User: The target is an enoyl-CoA hydratase/isomerase from Sphingomonadaceae.

Target sequence: MSINVTLERDHHVAKIHFSKPPHNFACPDLMRQIADALYKVDSDPALRCSVLTSQGRSFCAGADLAGDTAIAGSGGMAAISKLYNQAERMFRRRKPIIAGVQGAAIGAGLGLAMAADFRVADATTRLSANFTRLGFHPGFALTYTLPRLLGEQRASWMMLSSERVKGETALSWGLVDRMVDEGTVAEEALAMAHEIAGNAPLALLAVRRTLMDGTANAAVAAMRREHAEQTALRATADYAEGVASVFERRPAHFIGS

Starting nanobody, numbered sequentially: QVQLQESGGGLVQAGDSLRLSCAASGRTSILIAMGWFRQAPGKEREFVAGILLSVKPTHYADFVKGRFTISRDNVKNTVYLQMNSLKPEDTAVYYCAARSGVGAADDEEAYNYWGQGTQVTVSS

Folding the sequences together gives this model.
């Protein structure tokens, strides 16, 4: 029914668990509550690392935005802007996140997974930047985060082909960091977080600050460009065809307008 | 955020027709599709029909193809299910559902918003 985001402590690890049934679609309010929790973690010197997990079969199967998938002319791009404002807060955080990524991490959901520092997958995990299959453009800073992690060629292939990537391939590409038994991503994410949190907290902050220098600004710049391209593409006939083809479970017929 | 209100249910005889309505209110600009599901006593809820709100495509479950038609009012936030040639097997609670994300019409788990349901009873 409604959004539920909890923040619990386990010694020096913050456990952030979110639920928005049935598919945990990203929306401005969900992202705001996650960002609020991360802000509390940043301001608490006893917390050194976060675990981000979700309830249900999917981590985050896409976006639940006003008009993010609708024909141009709706108020949907304002809601997407609100989503990206909250995502910016996540990119500007100080402390590392380990995400437990069961099931689908698709579109904006992949964006959310990529905003974490590390990802744990299981056999159910499916990752995709499937925007071009819909006649749409990547968002949530994916045009920055994917190439940064995978290199230009794999990221380009993933974003241009809309290829769905499963756990073993994702592990071999470095898209996810660990593969675990089905249903145990949260346990492994917590174990990884405790490995980090056992280290000196001021050193953790300093090292992460050095490694992530400039990345928040780059992610924001990417989201600005992505939003502009999304605004243009939502007005196309091909976008309407992409949406219809998925709705009808049929191949799309794109015409280039 | 979004509220759905079904109407038009009732008791009819086999072979009769019935039209269900679903009015959406609230932040309806976030909706991309609406659909109808039904649940007979003791059975799992199942897809009946769906419609995209911005373009024309509709989709139907095989068991209602040719008998049921889903439509929308272009100026209202209302979706209709015209049910013709009703059978006792069509007896169920009919739920209106709506979604804000792209996906297949029959993917029940993708529907974010649900009405309270309206009873349709088809006597033999």
């Amino acid at each position: 029914m409604s959004i539920n985001v909890t923040l619990e402590r386990d010694h020096h690890v913050a456990k952030i668990h979110f639920s928005k049934p049935p598919h945990n679609f990203a929306c401005p309010d969900l992202m705001r509550q996650i960002a609020d929790a991360l802000y509390k973690v940043d301001s608490d010197p006893a917390l050194r690392c976060s675990v981000l997990t979700s309830q249900g079969r999917s981590f985050c199967a896409g976006a639940d935005l006003a008009g993010d998938t609708a024909i141009a002319g709706s108020g949907g791009m304002a809601a997407i802007s609100k989503l990206y404002n909250q995502a910016e807060r996540m990119f500007r955080r100080r402390k590392p996140i380990i995400a437990g990524v069961q099931g689908a991490a698709i579109g904006a959901g992949l964006g959310l997974a990529m905003a974490a520092d590390f990802r744990v997958a299981d056999a159910t995990t499916r990752l995709s930047a499937n925007f071009t299959r819909l006649g749409f453009h990547p968002g949530f800073a994916l045009t920055y985060t994917l190439p940064r992690l995978l290199g230009e060629q794999r990221a380009s292939w993933m974003m241009l082909s809309s290829e769905r990537v499963k756990g073993e391939t994702a592990l071999s590409w470095g898209l996810v960091d660990r593969m675990v038994d089905e249903g145990t991503v949260a346990e492994e994410a917590l174990a990884m977080a405790h490995e980090i949190a056992g280290n000196a907290p001021l050193a953790l902050l300093a090292v992460r600050r050095t490694l992530m220098d400039g990345t928040a600004n780059a992610a924001v710049a990417a989201m600005r460009r992505e939003h502009a391209e999304q605004t243009a593409l939502r007005a196309t006939a091909d976008y309407a065809e992409g949406v219809a083809s998925v709705f009808e479970r049929r191949p799309a017929h794109f015409i280039g307008s | 955020q979004v509220q759905l209100q079904e109407s038009g249910g009732g008791l009819v005889q086999a072979g009769d027709s019935l039209r269900l309505s679903c009015a959406a209110s609230g932040r309806t600009s976030i909706l991309i599709a609406m659909g109808w599901f039904r649940q007979a006593p003791g059975k799992e809820r199942e897809f009946v029909a769906g419609i995209l709100l911005s373009v024309k495509p509709t989709h139907y479950a095989d068991f209602v193809k040719g008998r049921f038609t889903i439509s929308r009012d272009n100026v209202k936030n209302t979706v209709y299910l015209q049910m013709n040639s009703l059978k006792p097997e069509d007896t169920a609670v009919y739920y209106c559902a709506a979604r804000s994300g792209v996906g297949a019409a029959d993917d029940e788990e993708a529907y974010n918003y649900w009405g309270q349901g309206t009873q349709v009873t088809v006597s033999s």

Model: All structures here are computed, so every effect on binding is a prediction rather than a measurement.

User: What do I32L in CDR1 and A104P in CDR3 do to the nanobody?

Model: Predicted binding is improved, and this variant becomes the running best. Binder I32 only grazes target V243, whereas leucine settles against it. Position 104 keeps its contact with target R249, and proline may stiffen the loop in a useful shape. The substitutions come together, so neither can take the credit alone.

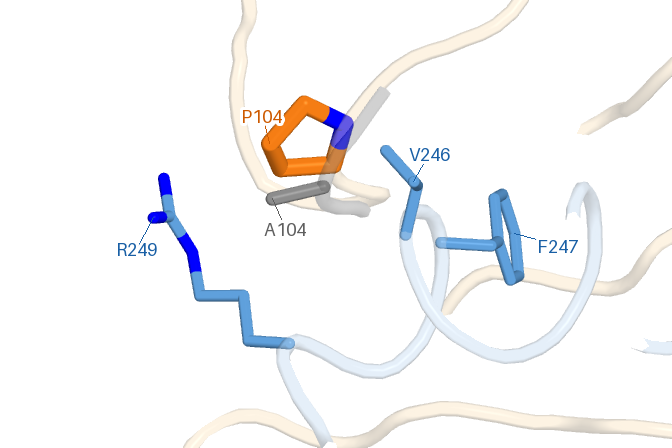
A104P near target V246, F247 and R249, with the old side chain gray, the new one orange and target residues blue. Only one of the repeated predictions is pictured each time, with dashes for its possible hydrogen bonds; the text goes by what most predictions agree on, which may be fewer bonds.

User: What about S100T, G101V and V102I, all in CDR3?

Model: Together they are expected to help, and all three carry into the running best. T100 retains serine's hydrogen bond to target D64 and its contact with A66. Glycine at 101 scarcely reaches target A63 and D64, but valine rests against F25 and D64. I102 keeps target V243 while giving up L134 and V246. The added nonpolar surface at 101 is a plausible source of the gain, though it is not tested alone.

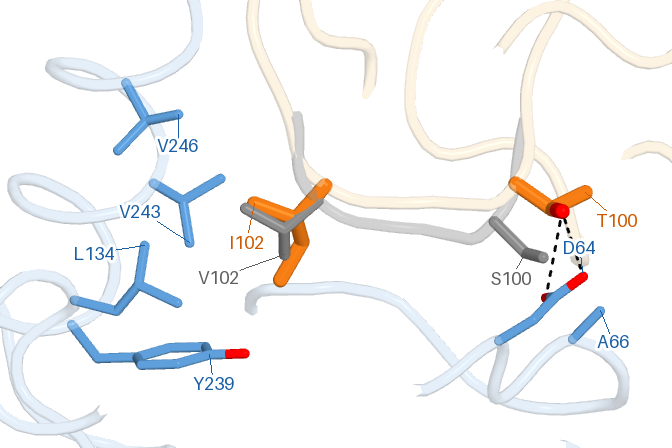
V102I and S100T among target D64, A66, L134, Y239, V243 and V246.

User: How does L52M in CDR2 fare with G103D and D107A in CDR3?

Model: Predicted binding is sharply reduced. In the running best, binder L52 lies against target V243, A244 and F247, G103 sits at the edge of V246 and F247, and D107 brushes H23. The variant has no reliable placement, so its contacts cannot be read. Methionine may fit the helix less well, or aspartate may bring charge too near nonpolar side chains.

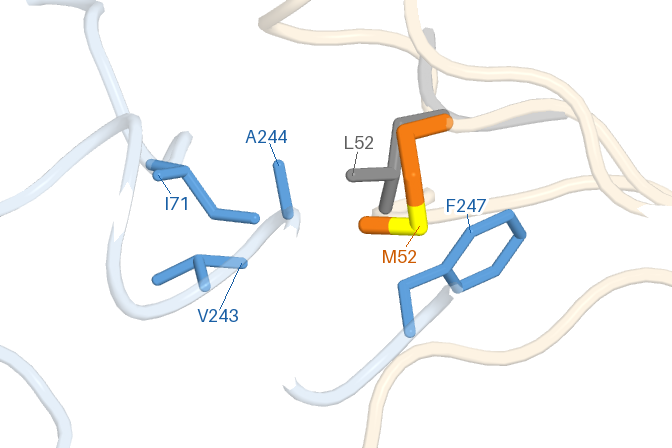
L52M, overlaid on the earlier design's pose, with target I71, V243, A244 and F247.

User: And I30N in CDR1 with V101R and G103I?

Model: These are expected to hurt badly, and again the binding position is uncertain. Binder I30, beside target A66, turns polar, while V101, beside F25 and D64, turns long and charged. Both trade away nonpolar contacts, and isoleucine adds bulk at 103. Any of these could be responsible.

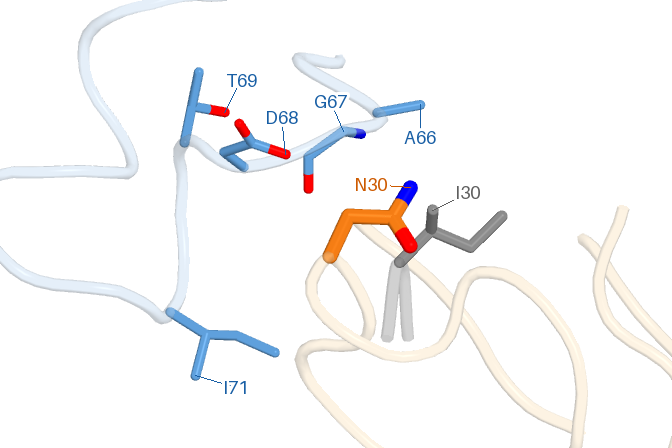
I30N beside target A66, G67, D68, T69 and I71.

User: What happens with G50E in CDR2 and E109Y in CDR3?

Model: Predicted binding is greatly reduced, with no dependable model of the complex. Binder G50 lies just within reach of target F247, where glutamate may be too large. Binder E109 touches target P22 and H23 and forms a salt bridge with target R57, which tyrosine cannot make. The pair does not show which change matters.

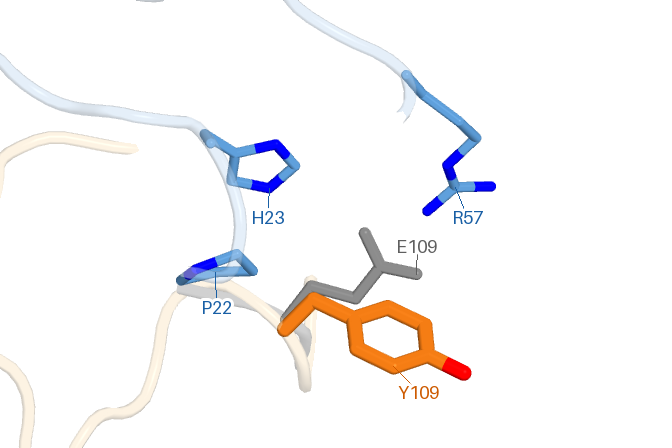
E109Y, overlaid on the earlier design's pose, with target P22, H23 and R57.

User: Suppose the substitutions are R27S in CDR1, I102V and E109R.

Model: Predicted binding is essentially unchanged, so the running best stays. Binder position 27 makes no lasting contact with either side chain. V102 keeps target V243 and regains L134. R109 still touches P22 and H23, but now places a positive charge near target R57. The salt bridge therefore seems dispensable, although the regained contact could be masking a cost.

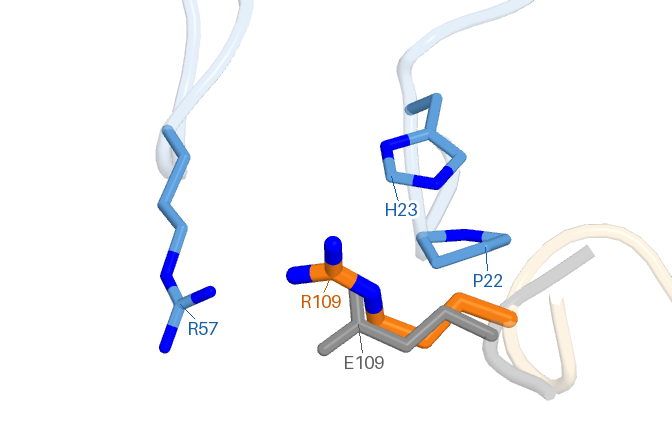
E109R near target P22, H23 and R57.

User: What follows from L52V and S54T in CDR2, plus D107R?

Model: The combination is expected to hurt and is not kept. The shorter V52 holds target F247 but loses V243 and A244. Binder R107, replacing an aspartate that skims H23, sits near the like charge of target R249. T54 makes fuller contact with target I71 than serine does, and binder H59 gains F247, but these apparently do not compensate.

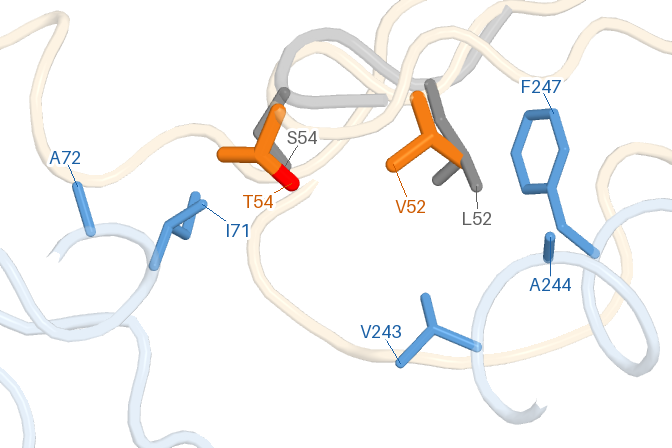
L52V and S54T with target I71, A72, V243, A244 and F247.

User: How about L32V with G50H?

Model: Predicted binding is reduced by a large margin. Binder L32 has no steady contact in the running best, and G50 only a marginal one, whereas V32 and H50 both meet target F247. The nanobody shifts, however. Binder V55, R99 and I102 gain contacts, while P57 loses target E248 and D106 loses its packing against R249. Histidine may crowd F247 and displace the binder, so new contacts need not mean a better fit.

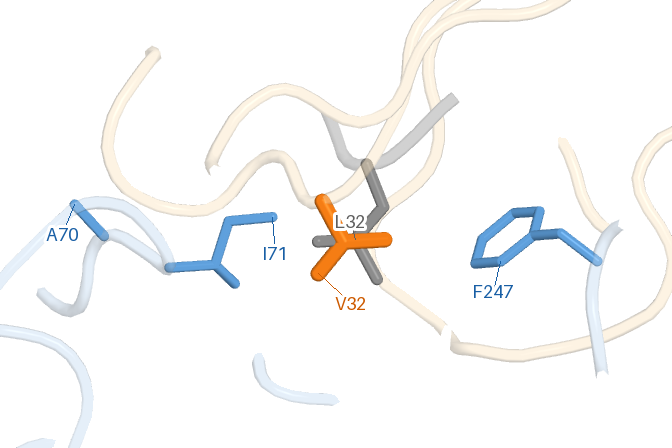
L32V with target A70, I71 and F247.

User: What is the effect of P57V in CDR2 with E109D and N112A in CDR3?

Model: Predicted binding is improved, making this the running best. Binder V57 covers target A244 and E248 as proline does. The shorter D109 keeps P22 but drops H23 and the salt bridge to target R57. A112 touches target M1, where asparagine has no consistent partner, and binder H59 now meets F247. The new contacts may explain the gain, but no substitution is isolated.

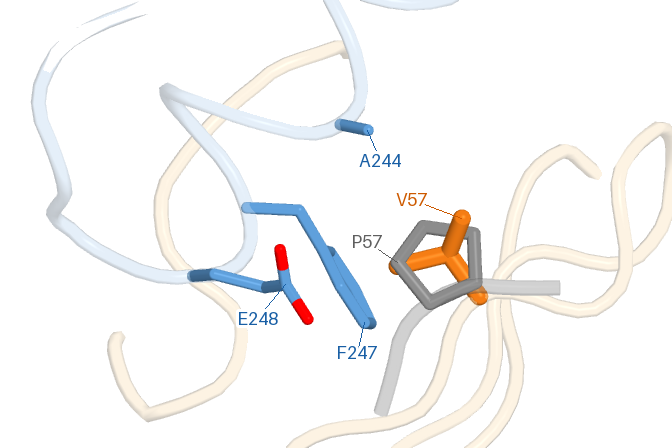
P57V against target A244, F247 and E248.

User: And V55S in CDR2 with G103E?

Model: This pair is expected to hurt. Serine gives up binder V55's slight contact with target A240. E103 reaches target F25, where glycine only skirts V246 and F247. Binder I102 gains V246, but I30 loses G67. A carboxylate may be poorly suited to these nonpolar surroundings, though serine could share the blame.

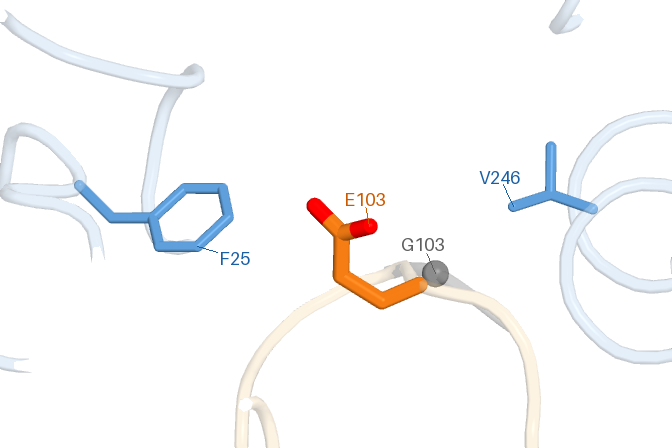
G103E with target F25 and V246.

User: What do I30L, G103N and A105G do?

Model: Predicted binding is strongly reduced. Binder A105 rests on target F247 and shares a backbone-to-backbone hydrogen bond with it, and G105 keeps neither interaction. Glycine could make that bond chemically, so its loss suggests the loop has moved. The whole pose shifts, separating binder P104 from target R249 and breaking D106's salt bridge to it. L30 keeps target A66 and swaps G67 for A70, N103 hydrogen bonds to the backbone of target A61, and I102 gains V246, yet these do not offset the losses.

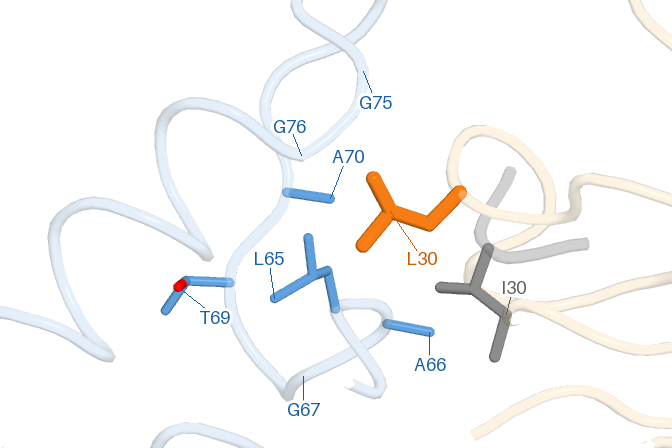
I30L with target L65, A66, G67, T69, A70, G75 and G76.

User: What about R27H with G50H?

Model: They are expected to hurt severely, and the variant cannot be placed with confidence. Binder R27 has no stable contact, and serine there is tolerated in an earlier variant. Suspicion thus falls on position 50, beside target F247, where every variant that replaces glycine does much worse.

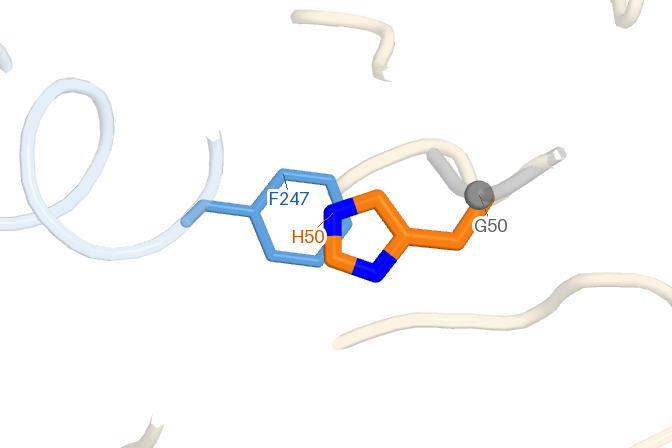
G50H, overlaid on the earlier design's pose, with target F247.

User: How do H59Y in CDR2 and T100W turn out?

Model: Predicted binding is much reduced. Y59 preserves histidine's contacts with target F247 and E248. W100 still touches target D64, but loses threonine's hydrogen bond to it and the contact with A66. Binder L32 gains V243, while I30 loses G67. The site at 100 probably suits a small hydroxyl side chain better than a bulky ring.

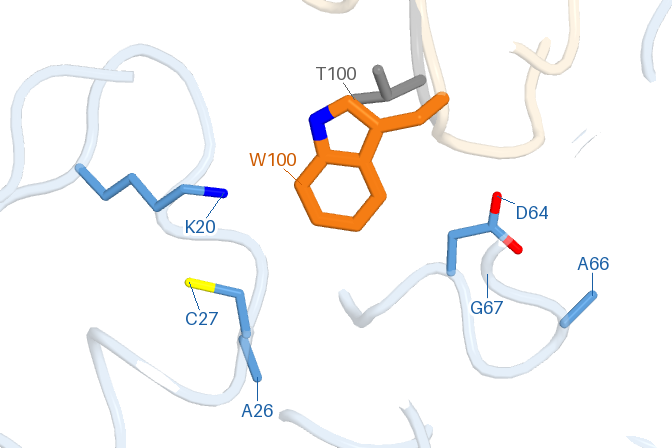
T100W among target K20, A26, C27, D64, A66 and G67.

User: And L52I, I102L and P104I?

Model: These are expected to hurt considerably. Binder I52 keeps target V243 and F247 but loses A244. L102 meets V243 as isoleucine does. I104 keeps R249 but loses proline's contact with V246, along with its backbone restraint. Side-chain shape may matter here, although such modest contact changes do not fully explain so large a drop.

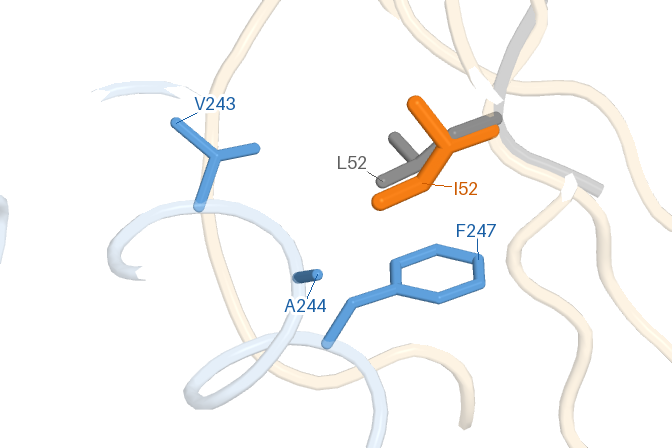
L52I against target V243, A244 and F247.

User: Which design comes out best overall?

Model: It is the one carrying I32L, P57V, S100T, G101V, V102I, A104P, E109D and N112A. Its predicted binding is greatly improved over the start, and its interface is modeled with confidence.

Final sequence: QVQLQESGGGLVQAGDSLRLSCAASGRTSILLAMGWFRQAPGKEREFVAGILLSVKVTHYADFVKGRFTISRDNVKNTVYLQMNSLKPEDTAVYYCAARTVIGPADDEDAYAYWGQGTQVTVSS

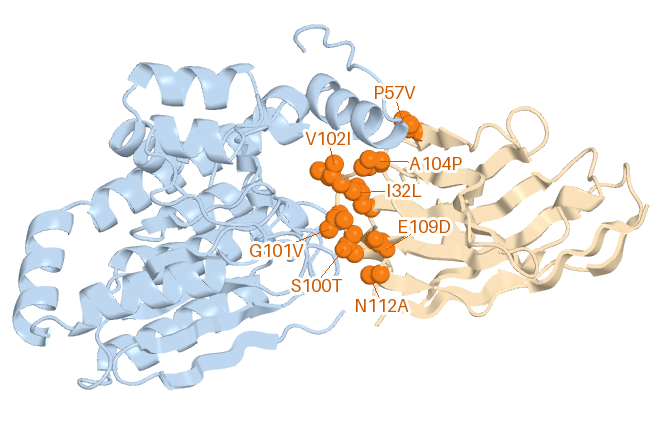
The final complex, with the target pale blue, the binder pale orange and side chains that differ from the start as orange spheres.

User: What does this target want from a binder?

Model: The predictions favor a close, largely nonpolar fit along the target helix bearing V243, A244, V246 and F247. Binder A33, L52, H59 and A105 surround F247, with V57, I102 and P104 covering neighboring residues. Leucine is favored at 52, and either valine or isoleucine appears workable at 102. The polar anchors are A105's backbone bond to target F247, an acidic residue at 106 for target R249, and a small hydroxyl side chain at 100 for target D64.

Around this core, the models favor nonpolar I30 against target A66 and G67, V101 against F25, and A112 against M1. Position 109 seems more forgiving and does not appear to need a salt bridge.

They disfavor replacing the glycines at 50 and 103, changing L52, putting bulk at 100 or glycine at 105, and adding positive charge near target R249. Every variant combines substitutions, so these preferences are inferred, with the repeated losses at 50, 52 and 103 giving the strongest support.